# A minibinder against mRNA interferase

The starting design was a helical, 67-residue minibinder that sat across a helix and neighbouring strands of its target, mRNA interferase.

Target sequence: MELKQYEIVLVNLDSTMSSEVKKTRPCVILSPNEMNKYLRTIVIAPITHSSKNYPTRIAIIGKTTDGWIMLDQIRTIDRQRIIKALGTISEKEIYAVKSIIKETFVD

Starting binder: SSEFYREFVEFAKNNGYELTRESVVEVLKKFIKSQGFGMVLGFPENAEGLKELALAFLKEYEEELKQ

Folding the sequences together gives this model.
């Protein structure tokens, strides 16, 4: 499966992570395409169905996936945990993701 | 994509890093950290794929210098 930046993918997160994310969840791929080609690990942000309006969380509306992109829960996963592709976030949502990553990690 | 490569080269230039066979892996690690991914990738000092990516970027850079 070819893995592209800003795709929504279904991921098995069991036994790896924080108290908020325990099971199979939709996630947004954040790592660039070149890293996805060469590295075994993929950088993702999970999507949750309900959230407060935190500064690091972006609301999304899609055909089959609504929720909040949790940029405060960015993590690395083995690509073998990716089950299937579900779609892609919109250009407006990509812009919001880039803006928050820049504010949080680059400044 | 070529965007990530271009950002890598610009990062090296802006920070005064030379891109050589001896340096490119460490410069790439610094670049990835500057993008916010270093904390979540862990520290893959022995990450096989990272070396391959670094060498691919170095090859592209060296080919551009010849033109």

The binder's Phe4, Ile32, Leu50, Glu52, Leu53 and Phe57 gathered around the target's Glu34, Met35, Tyr38 and Leu39. Alongside them, the third helix laid Phe37 against target Leu30, Ser31, Pro32 and Val43, and extended Val40 to target Thr76. All structures and binding changes described here were computed, not measured at the bench.

## The start and end of the fourth helix

P44E with N46D yielded a binder predicted to grip the target far more firmly than the starting design. Asn46 had made no lasting contact, whereas Asp46 lay against target Leu39 and hydrogen-bonded to the backbone of Arg40. Position 44 stayed free, and a few contacts from the third helix dropped away. A carboxylate is a good partner for a backbone amide, so Asp46 was the likelier contributor, although neither mutation was tested alone. This candidate became the parent, the design on which further mutations were made.

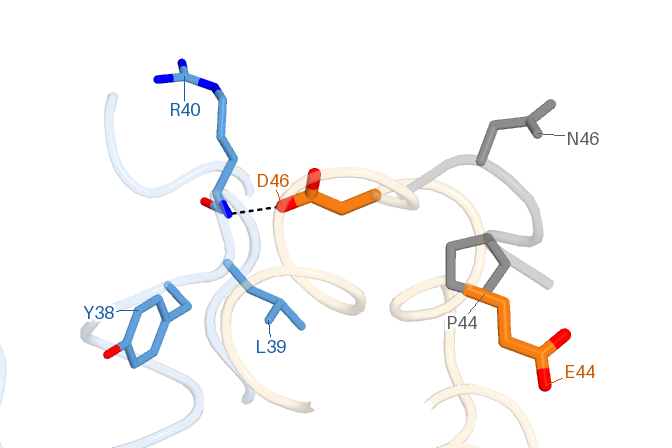
N46D and P44E near target Tyr38, Leu39 and Arg40, with the old binder laid onto the new pose, old side chains gray, new ones orange and target residues blue. Dashes in these pictures mark polar contacts in a single prediction; the text follows the consensus of the predictions, so the two can differ.

What K66S produced was essentially unaltered predicted binding. Neither lysine nor serine engaged the target from this end of the helix. Binder Met39 and Val40 picked up contacts elsewhere without evident benefit, and the parent was kept.

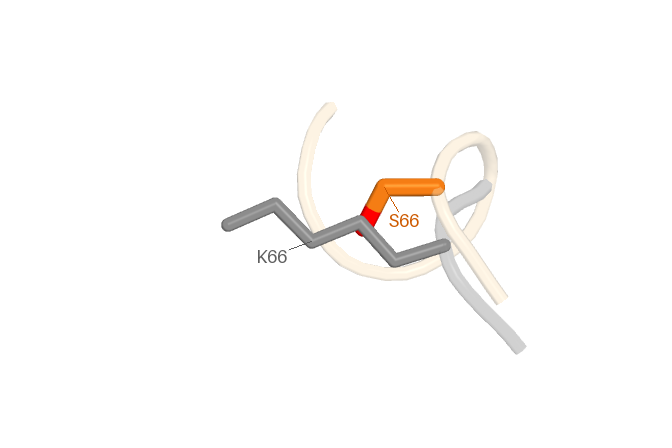
K66S, with no target residue near enough to draw.

## The hydrophobic face and its rim

Carrying F37A and L53I, the binder was severely impaired in predicted binding. Leu53 had rested against target Glu34, Met35 and Tyr38, while Phe37 had no stable contact in this parent. The candidate could not be placed reliably on the target, so the loss of the ring and the altered branching at 53 both remained possible causes. Neither was kept.

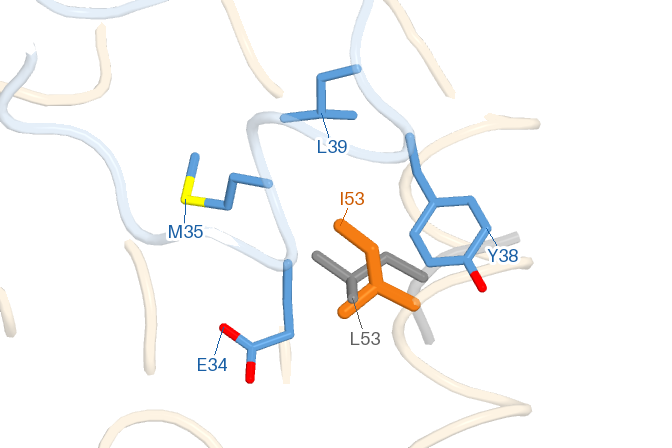
L53I beside target Glu34, Met35, Tyr38 and Leu39.

The computed affinity of the L53W candidate came out far behind the parent's. No dependable bound arrangement emerged, and this time a single mutation was responsible. Tryptophan is hydrophobic, but its indole was probably too large for the space leucine had occupied against the target helix.

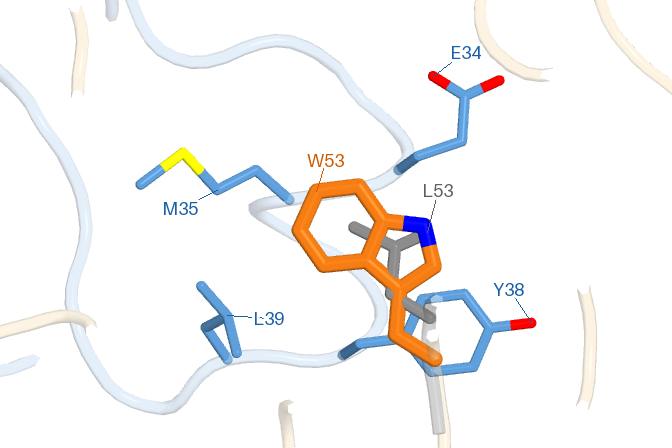
L53W with target Glu34, Met35, Tyr38 and Leu39.

L41I gave a binder expected to hold the target about as firmly as the parent. Leu41 had made a backbone hydrogen bond to target Thr76, which Ile41 only grazed. The exact shape of this side chain seemed to matter little here, and leucine stayed.

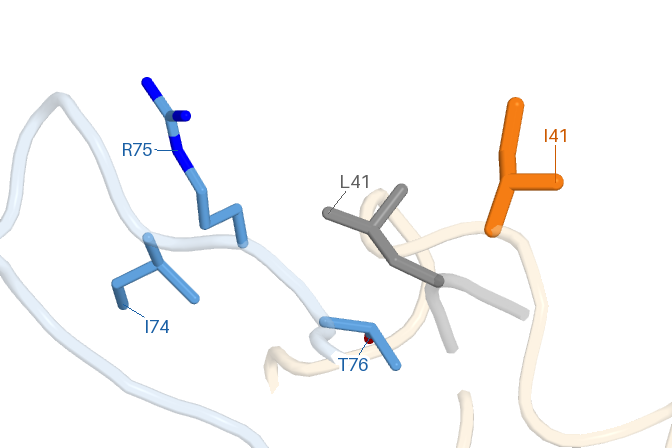
L41I near target Ile74, Arg75 and Thr76.

L53F produced much weaker predicted binding. Phe53 met the same target residues as leucine, Glu34, Met35 and Tyr38, and binder Phe37 even regained target Ser31 and Pro32, so the contacts alone did not explain the loss. Presumably a flat, rigid ring could touch the same neighbours while fitting poorly between them.

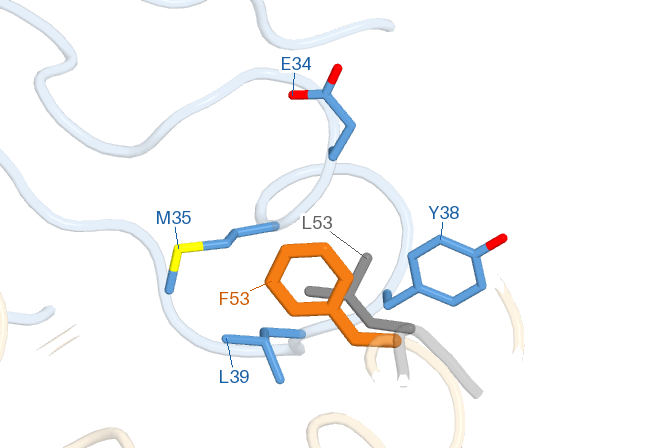
L53F against target Glu34, Met35, Tyr38 and Leu39.

With F4M, the binder was impaired in modelled binding relative to the parent. Met4 still covered target Pro32, Glu34 and Met35. Elsewhere, binder Ser2 gained a contact with Glu34, and Leu41 lost its bond to target Thr76. Aromatic rings sit well on proline, and the flexible methionine may have made a less settled cover. Phe4 was retained.

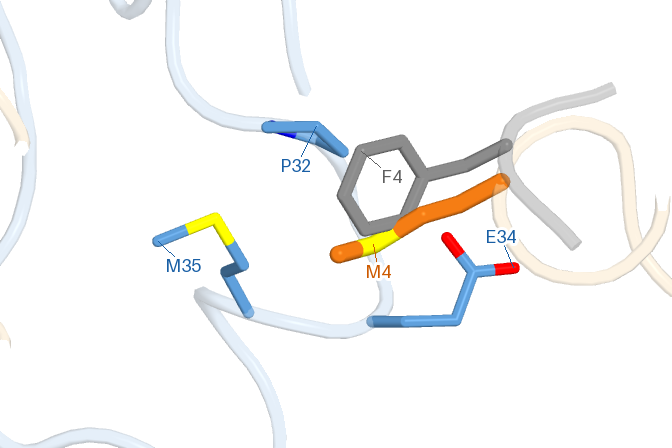
F4M beside target Pro32, Glu34 and Met35.

The predicted affinity of the L53K candidate fell far behind that of the parent. Leucine's contacts with the target helix gave way to an uncertain placement of the whole binder. Even with target Glu34 nearby as a possible partner, burying a charge beside Met35 and Tyr38 was probably too costly.

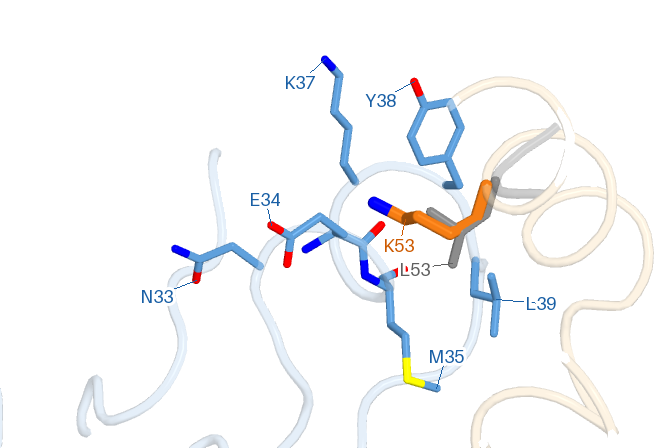
L53K laid onto the parent's pose, near target Glu34, Met35, Lys37 and Tyr38.

Q35K with E52P yielded a binder predicted to grip less firmly than the parent. Like the residues they replaced, Lys35 only brushed target Ile101 and Val106, and Pro52 lay on target Tyr38. Binder Ala56 lost its contact with that tyrosine, although Phe37 and Met39 gained contacts. Proline lacks the amide hydrogen used in helical bonding and may have distorted the fourth helix, but its effect was not isolated. The pair was dropped.

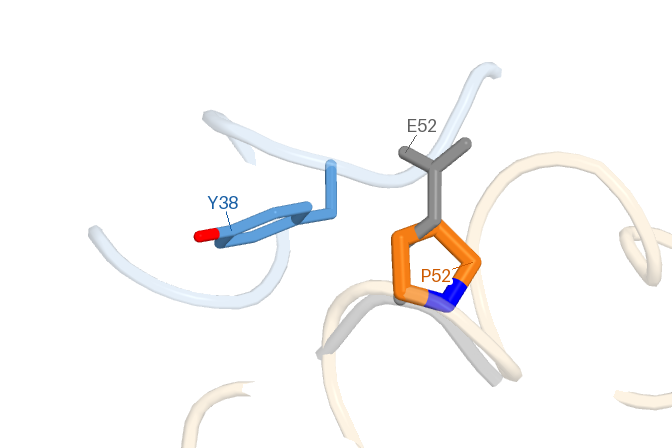
E52P next to target Tyr38.

## The junction of the third and fourth helices

What G42E produced was tighter predicted binding. Gly42 had skimmed target Thr76, and Glu42 made no persistent contact, so the benefit appeared to be indirect. Binder Phe37 now reached target Pro32 and Met35, and Asp46 gained a hydrogen bond to the backbone of target Thr41, while Leu41 lost its bond to Thr76 and Ala56 left Tyr38. Replacing a flexible glycine with a better helix former may have steadied the third helix. This candidate became the parent.

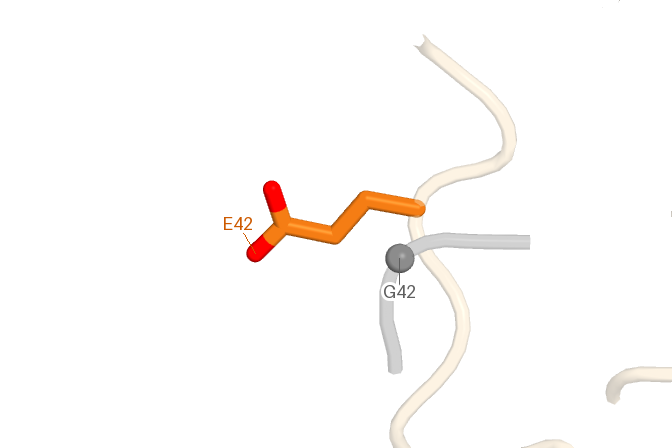
G42E, with no target residue within drawing distance.

Carrying D46N and E52P, the binder was greatly impaired in predicted binding. Asp46 had touched target Leu39 and hydrogen-bonded to the Arg40 and Thr41 backbone and the Thr41 side chain, while Glu52 had leaned on Tyr38. The candidate had no trustworthy placement. A neutral amide would plausibly serve that network less well than a carboxylate, though the proline could also have contributed.

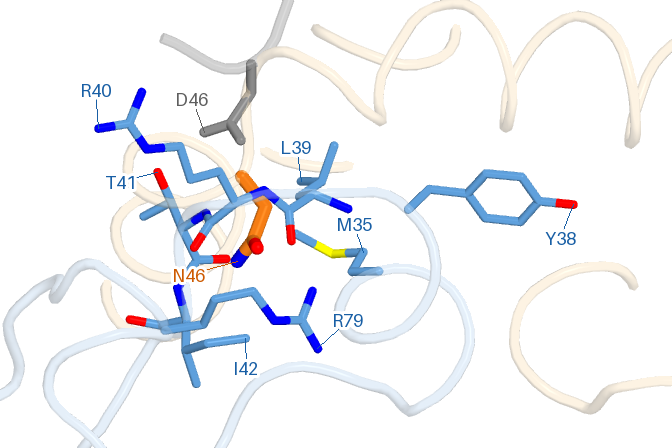
D46N laid onto the parent's pose, near target Leu39, Arg40 and Thr41.

## Around target Glu34 and Met35

The modelled affinity of the candidate with S2Y and L53V came out far behind the parent's. Ser2 had hydrogen-bonded to target Glu34, which Tyr2 hardly reached, although the backbone of binder Ser1 formed a bond to it. Val53 kept target Tyr38 but lost Glu34 and Met35. Valine was probably too short to span the site, but either mutation could have carried part of the cost.

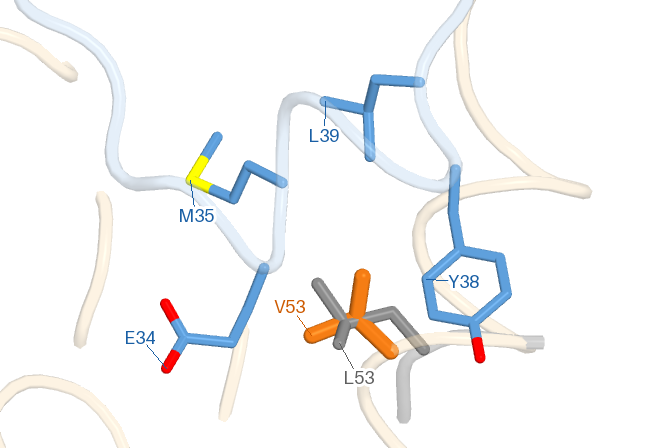
L53V beside target Glu34, Met35, Tyr38 and Leu39.

F4L with I32V gave a binder expected to grip about as firmly as the parent. Leu4 kept target Pro32 and Glu34 but let go of Met35, which Val32 still touched as isoleucine had. These smaller hydrophobic residues were apparently tolerated together, but offered no gain and were not carried forward.

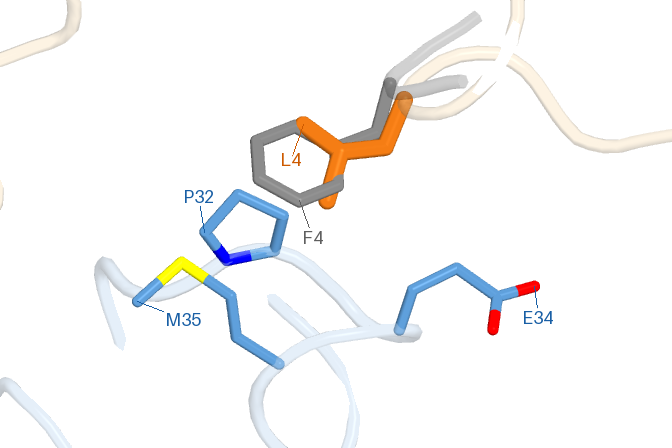
F4L with target Pro32, Glu34 and Met35.

F4K and L53I together produced far weaker predicted binding. Phe4 and Leu53 had both lain against target Glu34 and Met35, and without them no reliable complex emerged. Lysine brought charge to a largely nonpolar contact, while isoleucine branches closer to the backbone than leucine. L53I had now appeared in two large losses, though never alone.

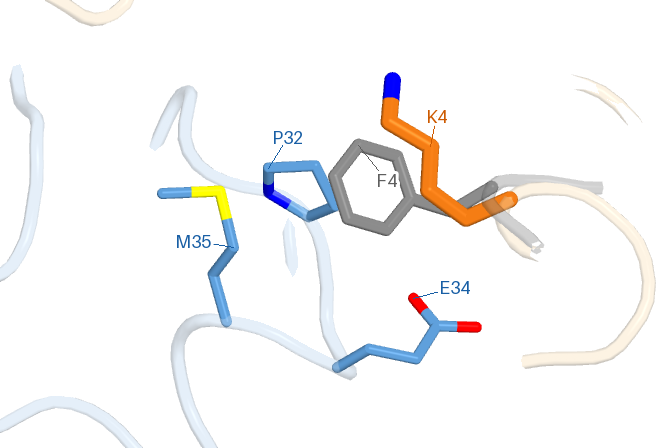
F4K laid onto the parent's pose, by target Pro32, Glu34 and Met35.

## The third helix and the target's strands

With F37W and L41A, the binder was impaired in computed binding. Trp37 kept target Ser31, Pro32 and Met35 but lost Val43, and Ala41 gave up the contacts leucine had made in this parent with target Thr41 and Val43. Binder Asp46 also lost its hydrogen bonds to Thr41. The larger ring, the shortened side chain or both may have eased the binder off this strand, and the parent stayed.

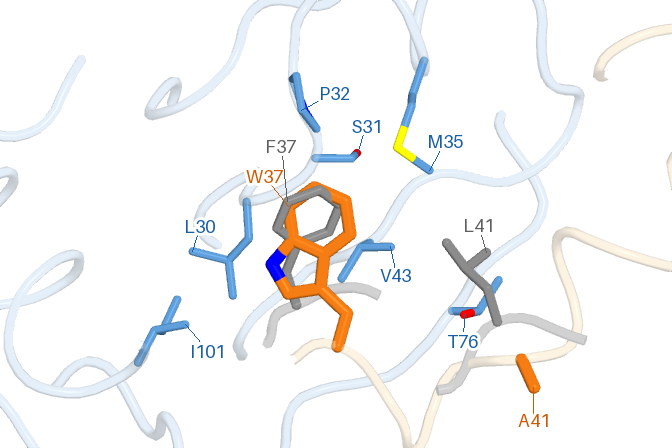
F37W and L41A among target residues including Ser31, Pro32, Met35 and Val43.

The predicted affinity of the candidate with F37Y and F43H came out ahead of the parent's. Tyr37 preserved phenylalanine's contacts, added target Leu30, and hydrogen-bonded to Gln5 and the Leu30 backbone. Phe43 had made no regular contact, whereas His43 settled on target Thr41 and Thr76 and hydrogen-bonded to the latter. Each mutation kept an aromatic ring while adding a polar group that found a partner, so either or both may have helped. Both were kept.

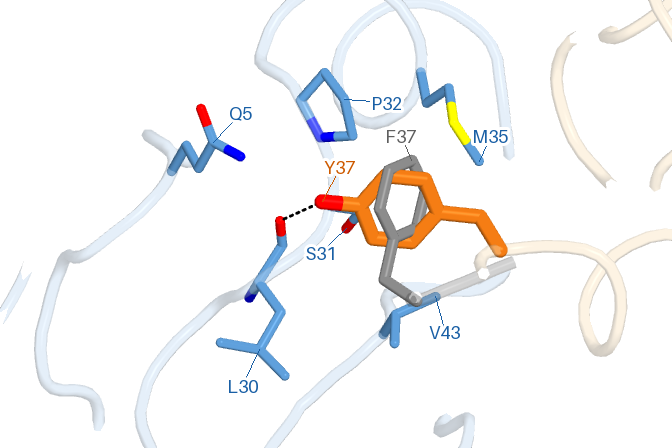
F37Y with target Gln5, Leu30, Ser31, Pro32, Met35 and Val43.

## The whole interface

The best design combined F37Y, G42E, F43H, P44E and N46D. Its interface was modelled with confidence, and it was predicted to bind far better than the starting design.

Final binder: SSEFYREFVEFAKNNGYELTRESVVEVLKKFIKSQGYGMVLEHEEDAEGLKELALAFLKEYEEELKQ

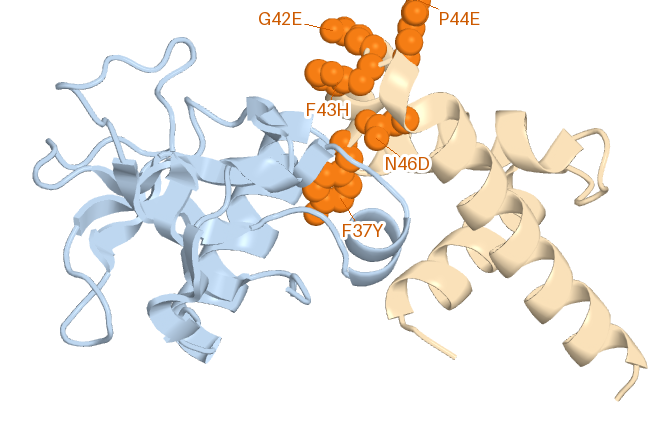
The final complex, with the target pale blue, the binder pale orange and side chains that differ from the start as orange spheres.

The predictions favoured a closely fitted hydrophobic centre over target Glu34, Met35 and Tyr38. Leucine at binder position 53 was the clearest preference: aromatic residues and lysine each cost a great deal, and isoleucine and valine appeared only in pairs that did too. Position 4, over target Pro32, suited phenylalanine, tolerated leucine alongside I32V, and fared less well with methionine.

Around that centre, the predictions favoured side chains able to both pack and hydrogen-bond, although each arrived with a second mutation: aspartate at 46 for the target's Arg40 and Thr41 backbone, tyrosine at 37 for Gln5 and Leu30, and histidine at 43 for Thr76. Glutamate was preferred to glycine at 42 even without a target contact. On the weaker evidence of paired mutations, the things to avoid were proline at 52, lysine at 4, tyrosine at 2, alanine or tryptophan at 37, and alanine at 41.